# Changing a minibinder against a Spirochaetota Fe-S oxidoreductase

The target was an Fe-S oxidoreductase from Spirochaetota.

Target sequence: MIGKFDAILERSKTKHKEIMRKMRHLSKLSKRDFDATVHRYHDEVFAEIDCTECGLCCRNLGPVFRNTDVMHICSAIGTNEKEFRNRYLMQDPDGVGYMLKELPCPFQEADNTCAVYEERTLSCRNFPHTKSVNVQKKLVGLALDSLYCPAAFLICEKIMENYK

Starting binder sequence: RILGAQAYLKIGGKTKPFPFLVDVDDLDDEDFQADIAELAEEVRKHKVEPTFLNRYSKEAAEIVREQLEKALQ

Here is the predicted structure of the unmutated complex.
Amino acid sequence: MIGKFDAILERSKTKHKEIMRKMRHLSKLSKRDFDATVHRYHDEVFAEIDCTECGLCCRNLGPVFRNTDVMHICSAIGTNEKEFRNRYLMQDPDGVGYMLKELPCPFQEADNTCAVYEERTLSCRNFPHTKSVNVQKKLVGLALDSLYCPAAFLICEKIMENYK
Amino acid sequence: RILGAQAYLKIGGKTKPFPFLVDVDDLDDEDFQADIAELAEEVRKHKVEPTFLNRYSKEAAEIVREQLEKALQ
């Protein structure tokens, strides 16, 4: 299983320029609606990918934590927001919001499930954002995500095949 | 090694994204340098500094910052 996901990401390394060029092009098309098609590709890929078997984004890719994300998590687990930030997060002076001090994510369990699943950040809840409204605006971000997430890459491949 | 970074500029209340694919072994790559030049042009024109989305590679973001500084000199 893990070897399968690593093999998928090795393939993404050879296609990264092509994917980025196509996604930039598609993102600039005037008033084009990609939602139904990309939402279907999302469903098809996640019918075959189980994130608890993969776990790569929790290990290699840090979510953005907004102040409201911290508030919800801390409220649910009964801890102080200042202490939570000090223990788990750091503020990036060049970025917006907070990020994890360390990877893998401290809330990833040994079986790849999330200890705070119901209170996941908005970033994690929606990742890789292929079920969003107006997914056209997310295509460039999806190209970047495909370097780190096998599901994102497989969705990119379906898009590449459909929109020659 | 190929790493991802995403910078953005806030121009007139709107956010404009600038994605980067960074091949750490080939910084002279034509596409990468064109992307750096595009960001540099917008930085000069609007006099704003980029911010980086924290979820991607910090190594790639630092490389982009260094290349941007060179382009702006």

Every structure and binding outcome described here came from computational prediction, and none was measured.

## Trial 1: L53F

With L53F, in a binder loop, predicted binding was stronger than for the starting design. Leu53 had made no lasting contact, whereas phenylalanine settled against the target's Val64, Pro93 and Met99. The larger side chain may have helped by reaching this nonpolar patch, at least in this version of the binder. The change was carried forward.

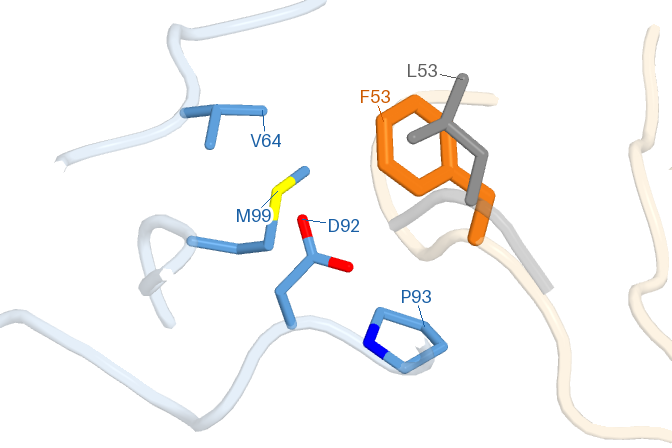
L53F beside the target's Val64, Asp92, Pro93 and Met99, with the old side chain in gray, the new one in orange and target residues in blue. The close-ups each come from a single predicted structure, whose polar contacts are dashed; the text counts only contacts that most of the models share.

## Trial 2: Y56A

Y56A, in the same loop, came out behind the best design so far in the prediction. Tyr56 had rested against the target's Leu61, Leu144 and Tyr148 and hydrogen-bonded to Asp145. Alanine kept only the Tyr148 contact, and the binder's Leu21 and Arg55 lost their packing against the target's Leu147 and Phe127, respectively. A methyl group probably could not replace a ring that offered both a broad surface and a polar tip, so tyrosine stayed.

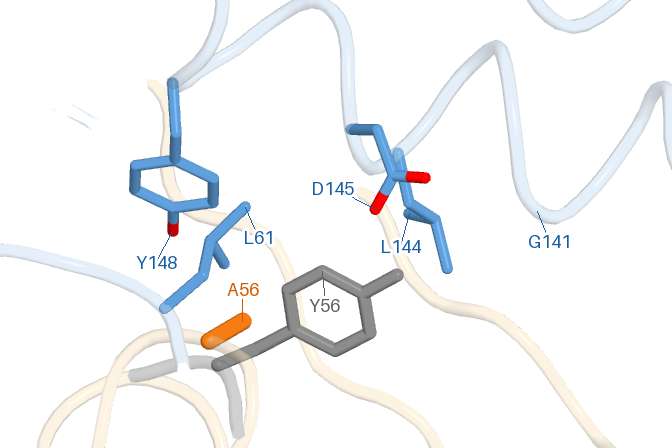
Y56A among the target's Leu61, Gly141, Leu144, Asp145 and Tyr148.

## Trial 3: L21V

Predicted affinity was higher with L21V, on the binder's second strand. Leucine had touched the target's His16, Met20 and Leu147, and valine kept His16 and Leu147. Elsewhere, the binder's Arg55 reached the target's Val64, and the backbone of binder Tyr56 gained a hydrogen bond to the target's Tyr148. Valine is well suited to strands, and its shorter side chain may have let the binder seat more comfortably. L21V joined L53F in the best design so far.

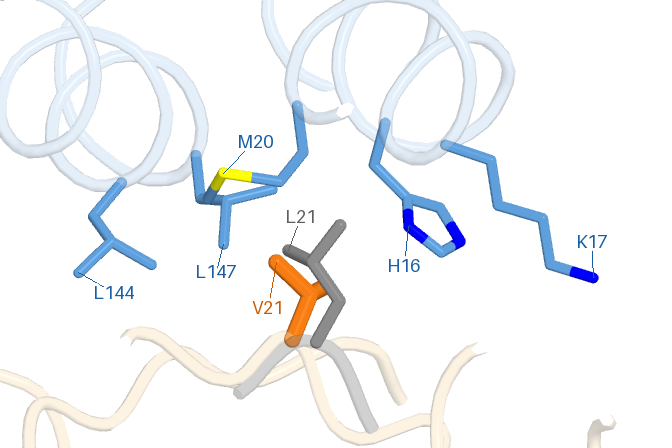
L21V with the target's His16, Lys17, Met20, Leu144 and Leu147.

## Trial 4: A5W

A5W, on the binder's first strand, had a negative predicted effect and was dropped. Like alanine, tryptophan only grazed the target's Leu144. The binder's Phe53 traded the target's Val64 for Asp92, binder Asn54 lost a hydrogen bond to that aspartate, and binder Pro19 came away from the target's Met20. The extra bulk seems to have disturbed other contacts without adding useful packing of its own.

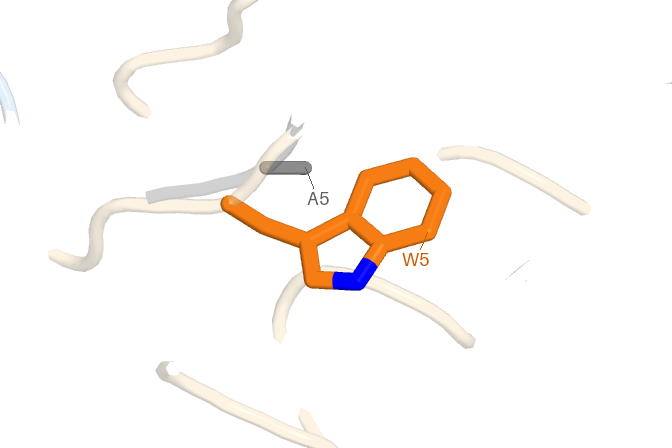
A5W, with no target residue close enough to be drawn.

## Trial 5: Q6R

The binder carrying Q6R, one position along the strand, was predicted to bind worse. Glutamine and arginine both lay against the target's Leu144, so the contacts did not explain the difference. A positive charge beside a nonpolar residue, with no salt bridge to compensate, was one possible cost. Gln6 was retained.

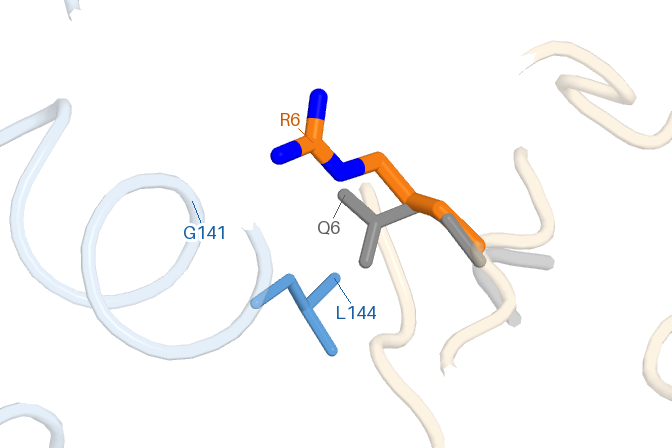
Q6R near the target's Gly141 and Leu144.

## Trial 6: T51D

The loop change T51D came out ahead in the prediction. Thr51 had only brushed the target's Asp94, and aspartate made no steady contact at all. The binder's Tyr8 and Thr15, however, now packed against the target's Pro93, with Thr15 also hydrogen-bonding to its backbone. In exchange, the binder's Gln6, Pro19 and Phe53 lost contact with the target's Leu144, Met20 and Val64, respectively.

The benefit was probably indirect, perhaps a shift in pose that brought the binder's strands toward the target's Pro93 loop. The best design so far became L21V/T51D/L53F.

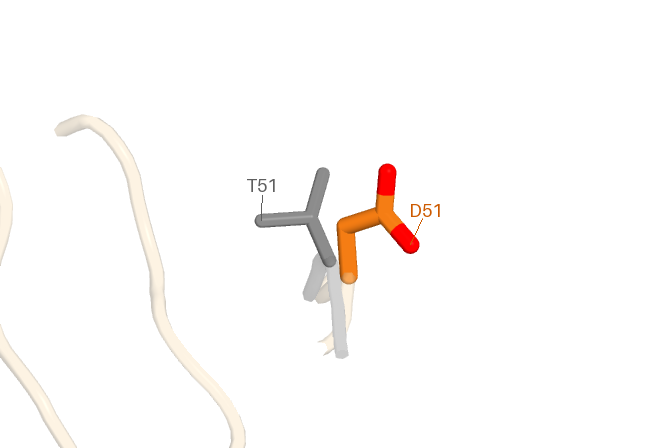
T51D, with the old binder laid onto the new pose and no target residue near enough to draw.

## Trial 7: Y56S

Predicted binding was far weaker with Y56S. In the best design so far, this loop tyrosine packed against the target's Leu61, Leu144, Asp145 and Tyr148, hydrogen-bonded to Asp145, and paired its backbone with that of Asn60. Serine held none of these contacts, and the binder's Tyr8 and Thr15 let go of the target's Pro93.

Binder Gln6 returned to the target's Leu144 and binder Arg55 formed a salt bridge with Asp145, but a hydroxyl without the ring was apparently too poor a substitute. The change was discarded.

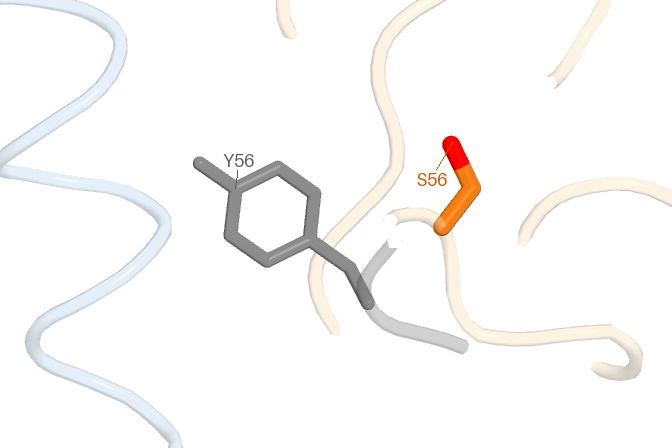
Y56S, with the old binder overlaid on the new pose and no target residue within drawing range.

## Trial 8: Y56A

Y56A, now made alongside L21V/T51D/L53F, gave much lower predicted affinity. Alanine merely skimmed the target's Asn60, Leu61 and Tyr148, and the binder's Phe53 lost the target's Asp94. Small replacements, polar or nonpolar, had each fallen short, suggesting that this site needed tyrosine's reach and surface. Tyr56 again stayed.

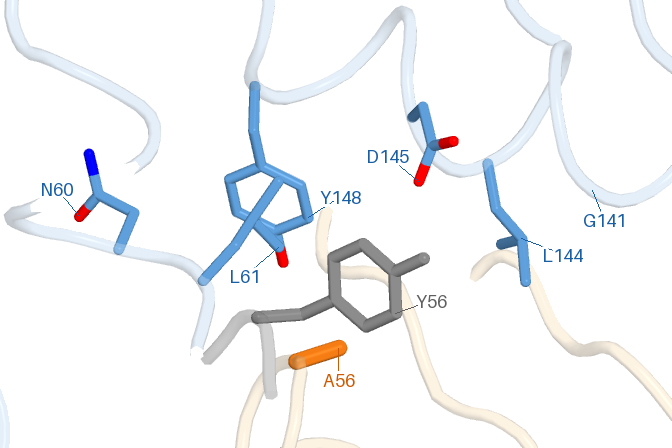
Y56A with the target's Asn60, Leu61, Leu144, Asp145 and Tyr148.

## Trial 9: R55H

The predicted effect of R55H, next door in the loop, was strongly negative. Arg55 had made only glancing contact with the target's Asn60, Gly62, Val64, Asp92, Met99 and Leu103, whereas histidine packed against Gly62. The binder's Thr15 lost its hold on the target's Pro93, and binder Asp31 stopped packing against the target's Lys17. Meanwhile, the binder's Gln6 and Tyr8 gained the target's Leu144 and Asp94, respectively. This mixed exchange did not account for so large a setback. Arginine was kept.

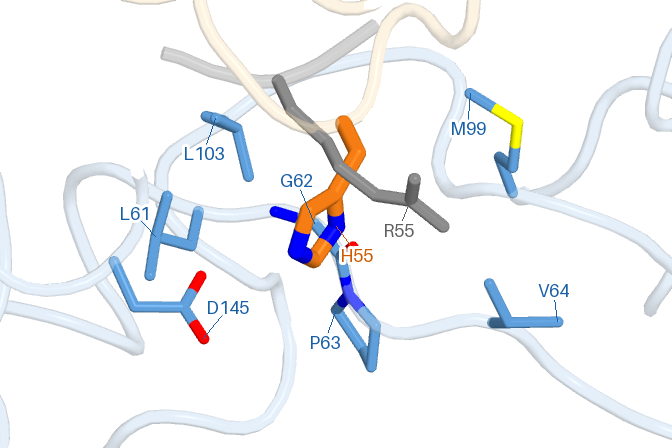
R55H amid the target's Leu61, Gly62, Pro63, Val64, Met99, Leu103 and Asp145.

## Trial 10: D29E

D29E, in the loop before the binder's first helix, left predicted binding about the same. Both acids formed a salt bridge with the target's Lys17. The longer glutamate also lay against that lysine, while the binder's Asp31 ceased to do so. Negative charge seemed to matter more here than length, and Asp29 remained.

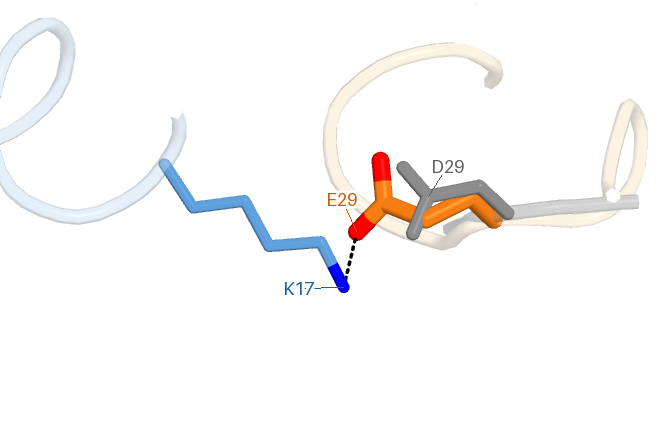
D29E beside the target's Lys17.

## Trial 11: N54L

With the loop change N54L, the design was predicted to bind worse. Asn54 had hydrogen-bonded to the target's backbone at Leu100 and Lys101. Leucine's side chain cannot form such bonds, and it leaned on the target's Met90 instead. The binder's Tyr8, Pro19 and Phe53 picked up contacts, while its Thr15 and Asp31 gave some up. Nonpolar packing apparently did not repay the lost hydrogen bonds, and the change was set aside.

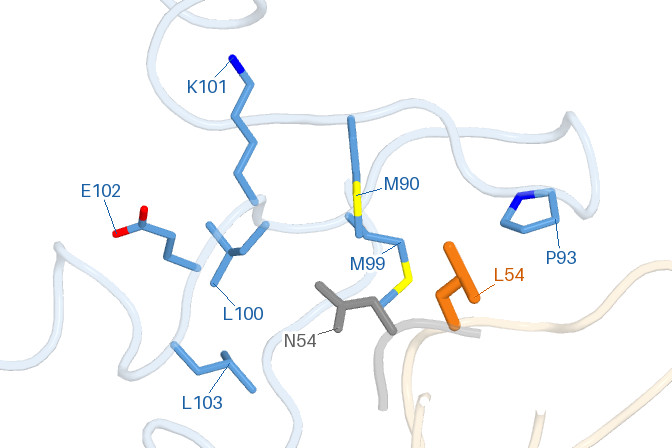
N54L with the target's Met90, Pro93 and the stretch from Met99 to Leu103.

## Trial 12: I2Y

I2Y, at the start of the binder's first strand, came out behind in the prediction. Isoleucine had touched both Lys13 and His16 on a target helix, but tyrosine kept only Lys13. The binder's Thr15 and Asp31 also lost packing against the target's Pro93 and Lys17, respectively. A compact, branched side chain probably fitted this helix face better than a long, flat one, so Ile2 stayed.

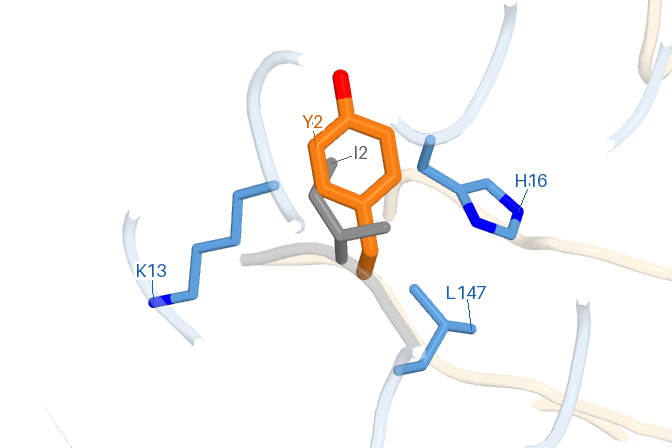
I2Y near the target's Lys13, His16 and Leu147.

## Trial 13: N54S

Predicted affinity was lower with N54S. Serine made only faint contact with the target's Met99 and did not reproduce asparagine's bonds to the Leu100 and Lys101 backbone. The binder's Gln6 and Pro19 gained contacts, but its Thr15 left the target's Pro93, and its Phe53 swapped the target's Asp94 for Met99. Although polar, serine was presumably too short to bridge the gap from the binder loop. It was not adopted.

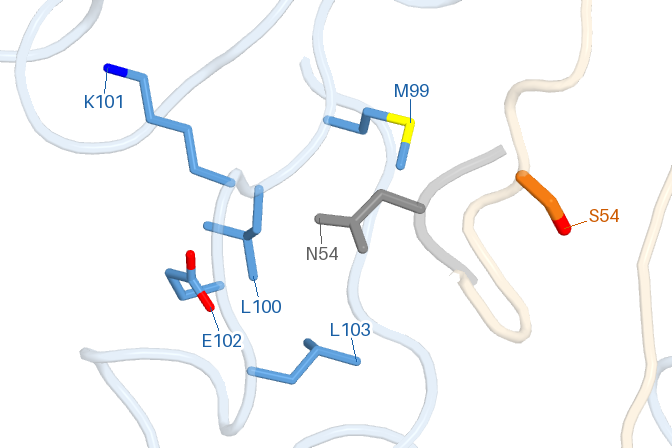
N54S alongside the target's Met99, Leu100, Lys101, Glu102 and Leu103.

## Trial 14: N54G

Removing the same side chain with N54G made predicted binding weaker. Glycine had no steady contact with the target, and packing elsewhere was reshuffled, with the binder's Phe53, for example, exchanging the target's Asp94 for Met90. Leucine, serine and glycine had all lost the hydrogen bonds to the target's Leu100 and Lys101, making that the likeliest shared cause. Asn54 was retained.

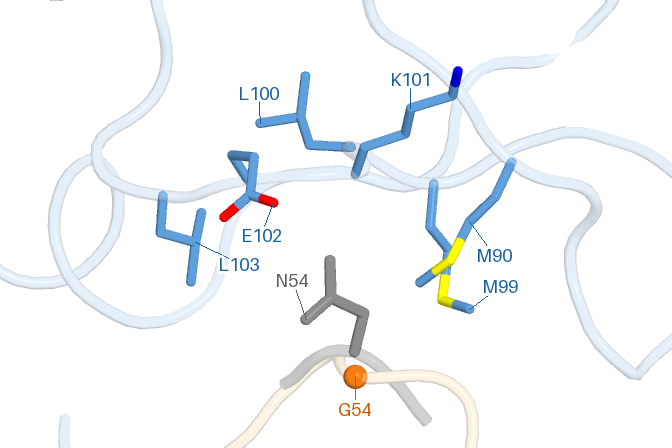
N54G with the target's Met90 and residues Met99 through Leu103.

## Trial 15: S57V

S57V, just before the binder's second helix, came out far behind in the prediction. Serine had lightly touched the target's Tyr148. Valine packed against the target's Asn60 and formed a backbone-to-backbone hydrogen bond with it, while binder Tyr56 lost its own.

The binder's Arg55 gained a backbone bond with the target's Gly62 and a salt bridge with Asp145, but binder Thr15 and Phe53 lost packing on the target's Pro93 and Asp94, respectively. Despite the new contacts, valine may have pushed the loop into a less favorable alignment. Serine stayed.

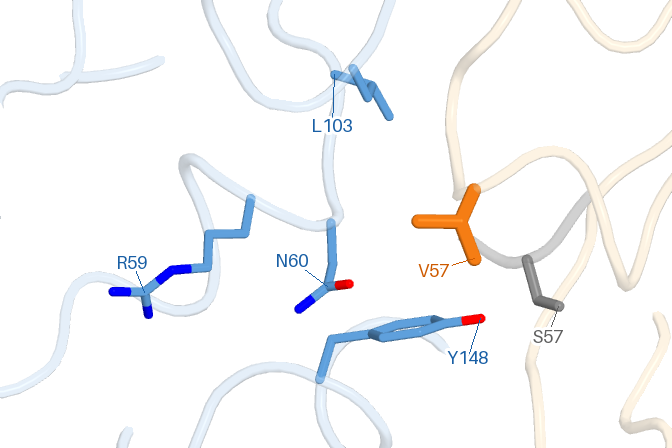
S57V among the target's Arg59, Asn60, Leu103 and Tyr148.

## Trial 16: G4F

G4F, on the binder's first strand, had a large negative predicted effect. The backbone of Gly4 had hydrogen-bonded to the target's Tyr148. With phenylalanine, the binder could not be placed reliably on the target, so no new contacts could be trusted. Glycine probably allowed a close approach that a bulky ring obstructed, and it was kept.

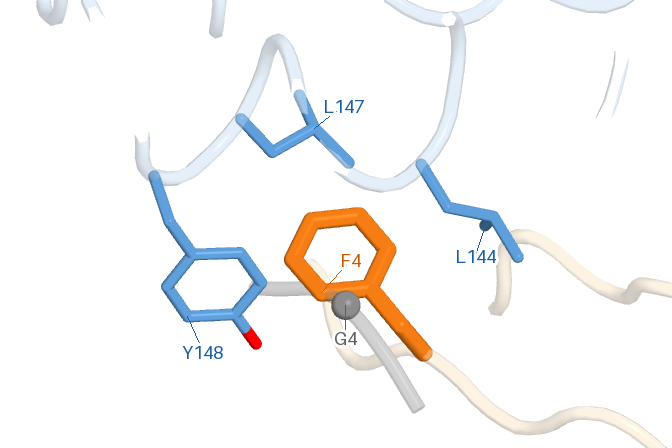
G4F with the target's Leu144, Leu147 and Tyr148.

## Trial 17: F53W

Predicted affinity was essentially unchanged by the loop change F53W. Phe53 had lain against the target's Pro93 and Asp94, while tryptophan kept Pro93 and hydrogen-bonded to Asp92. Trading some packing for a polar contact appeared to be roughly even, and phenylalanine remained in the best design so far.

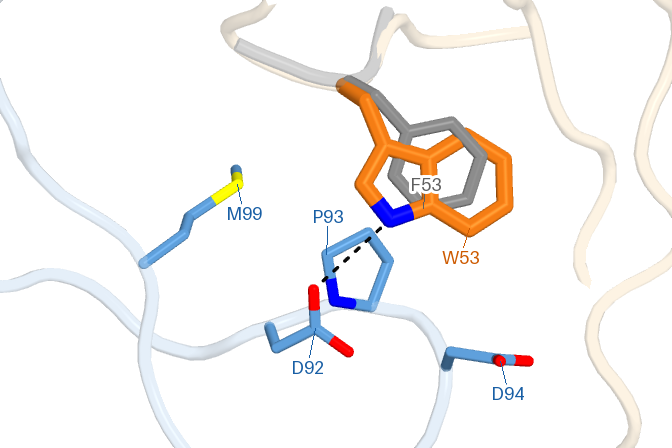
F53W beside the target's Asp92, Pro93, Asp94 and Met99.

## Trial 18: F53A

F53A came out about level in the prediction and was not carried forward. Alanine only grazed the target's Pro93 and Met99. The binder's Tyr8 and Thr15 moved onto the target's Asp94, with Thr15 leaving Pro93, and binder Gln6 replaced Pro19 against the target's Leu144. These adjustments may have compensated for the missing ring. Phenylalanine had helped in the starting design, but it seemed dispensable once L21V and T51D were present.

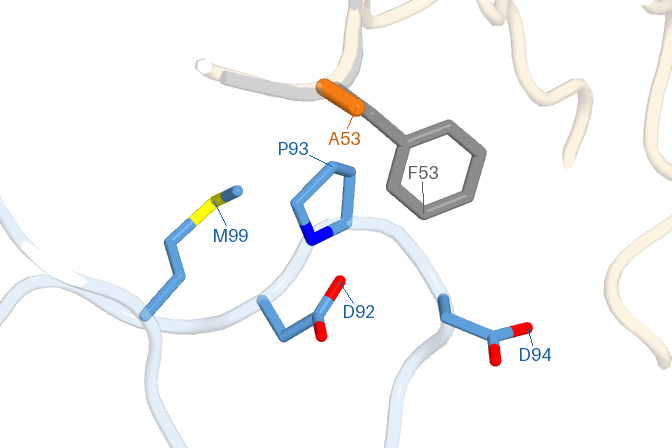
F53A with the target's Asp92, Pro93, Asp94 and Met99.

## Trial 19: G4Y

The binder with G4Y in its first strand was predicted to bind far worse. Where glycine's backbone had bonded to the target's Tyr148, tyrosine left the whole pose uncertain, as phenylalanine had. A hydroxyl on the ring offered no rescue, consistent with a lack of room at this position. The change was dropped.

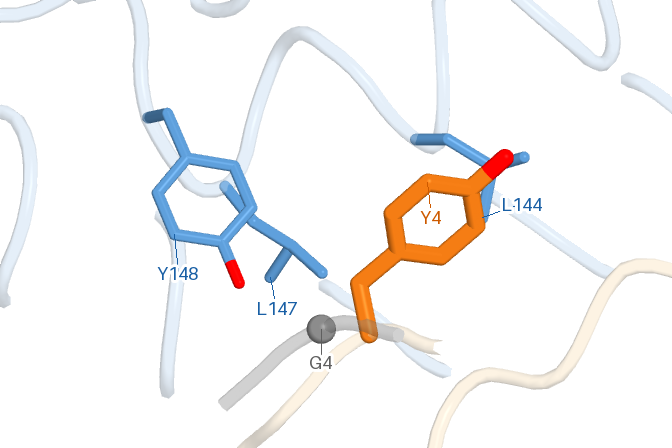
G4Y near the target's Leu144, Leu147 and Tyr148.

## The final design: L21V/T51D/L53F

The best design overall carried L21V/T51D/L53F. Its predicted binding was far stronger than that of the starting design, and its interface was modelled with confidence.

Final binder sequence: RILGAQAYLKIGGKTKPFPFVVDVDDLDDEDFQADIAELAEEVRKHKVEPDFFNRYSKEAAEIVREQLEKALQ

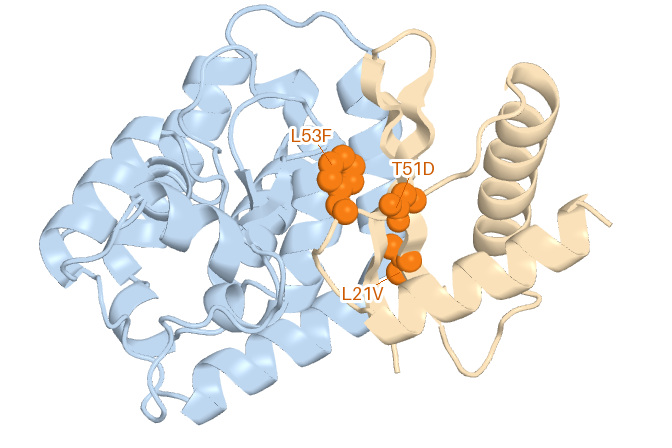
The whole final complex, with the target in pale blue, the binder in pale orange and the side chains changed by L21V/T51D/L53F as orange spheres.

## What this target wants from a binder

The predictions favored a close fit around the target's Leu144, Asp145 and Tyr148. That meant tyrosine at binder position 56, supplying both packing and hydrogen bonds, and glycine at position 4, whose backbone reached Tyr148. They also favored asparagine at binder position 54, bonding to the target's backbone at Leu100 and Lys101. The binder's Arg55 and Ser57 were worth preserving despite their light contacts, although only one replacement was tried for each.

Against the target's His16, the predictions preferred compact, branched hydrophobic side chains: the binder's Ile2 and Val21. Binder Pro19 covered the target's Val140 and Leu144. The binder's acidic Asp29, Asp31 and Asp35 paired with the target's Lys17, Arg21 and Arg24, respectively, and glutamate served about equally at position 29. Binder Lys58 added a salt bridge to the target's Glu102.

Aspartate was favored at binder position 51, apparently for its effect on the pose, in which the binder's Tyr8, Lys10, Thr15 and Phe53 gathered around the target's Pro93. In that setting, position 53 tolerated both tryptophan and alanine.

The predictions argued most strongly against aromatic rings at binder position 4, small residues at 56, histidine at 55 and valine at 57. They also disfavored tyrosine at 2, tryptophan at 5, arginine at 6, and leucine, serine or glycine at 54.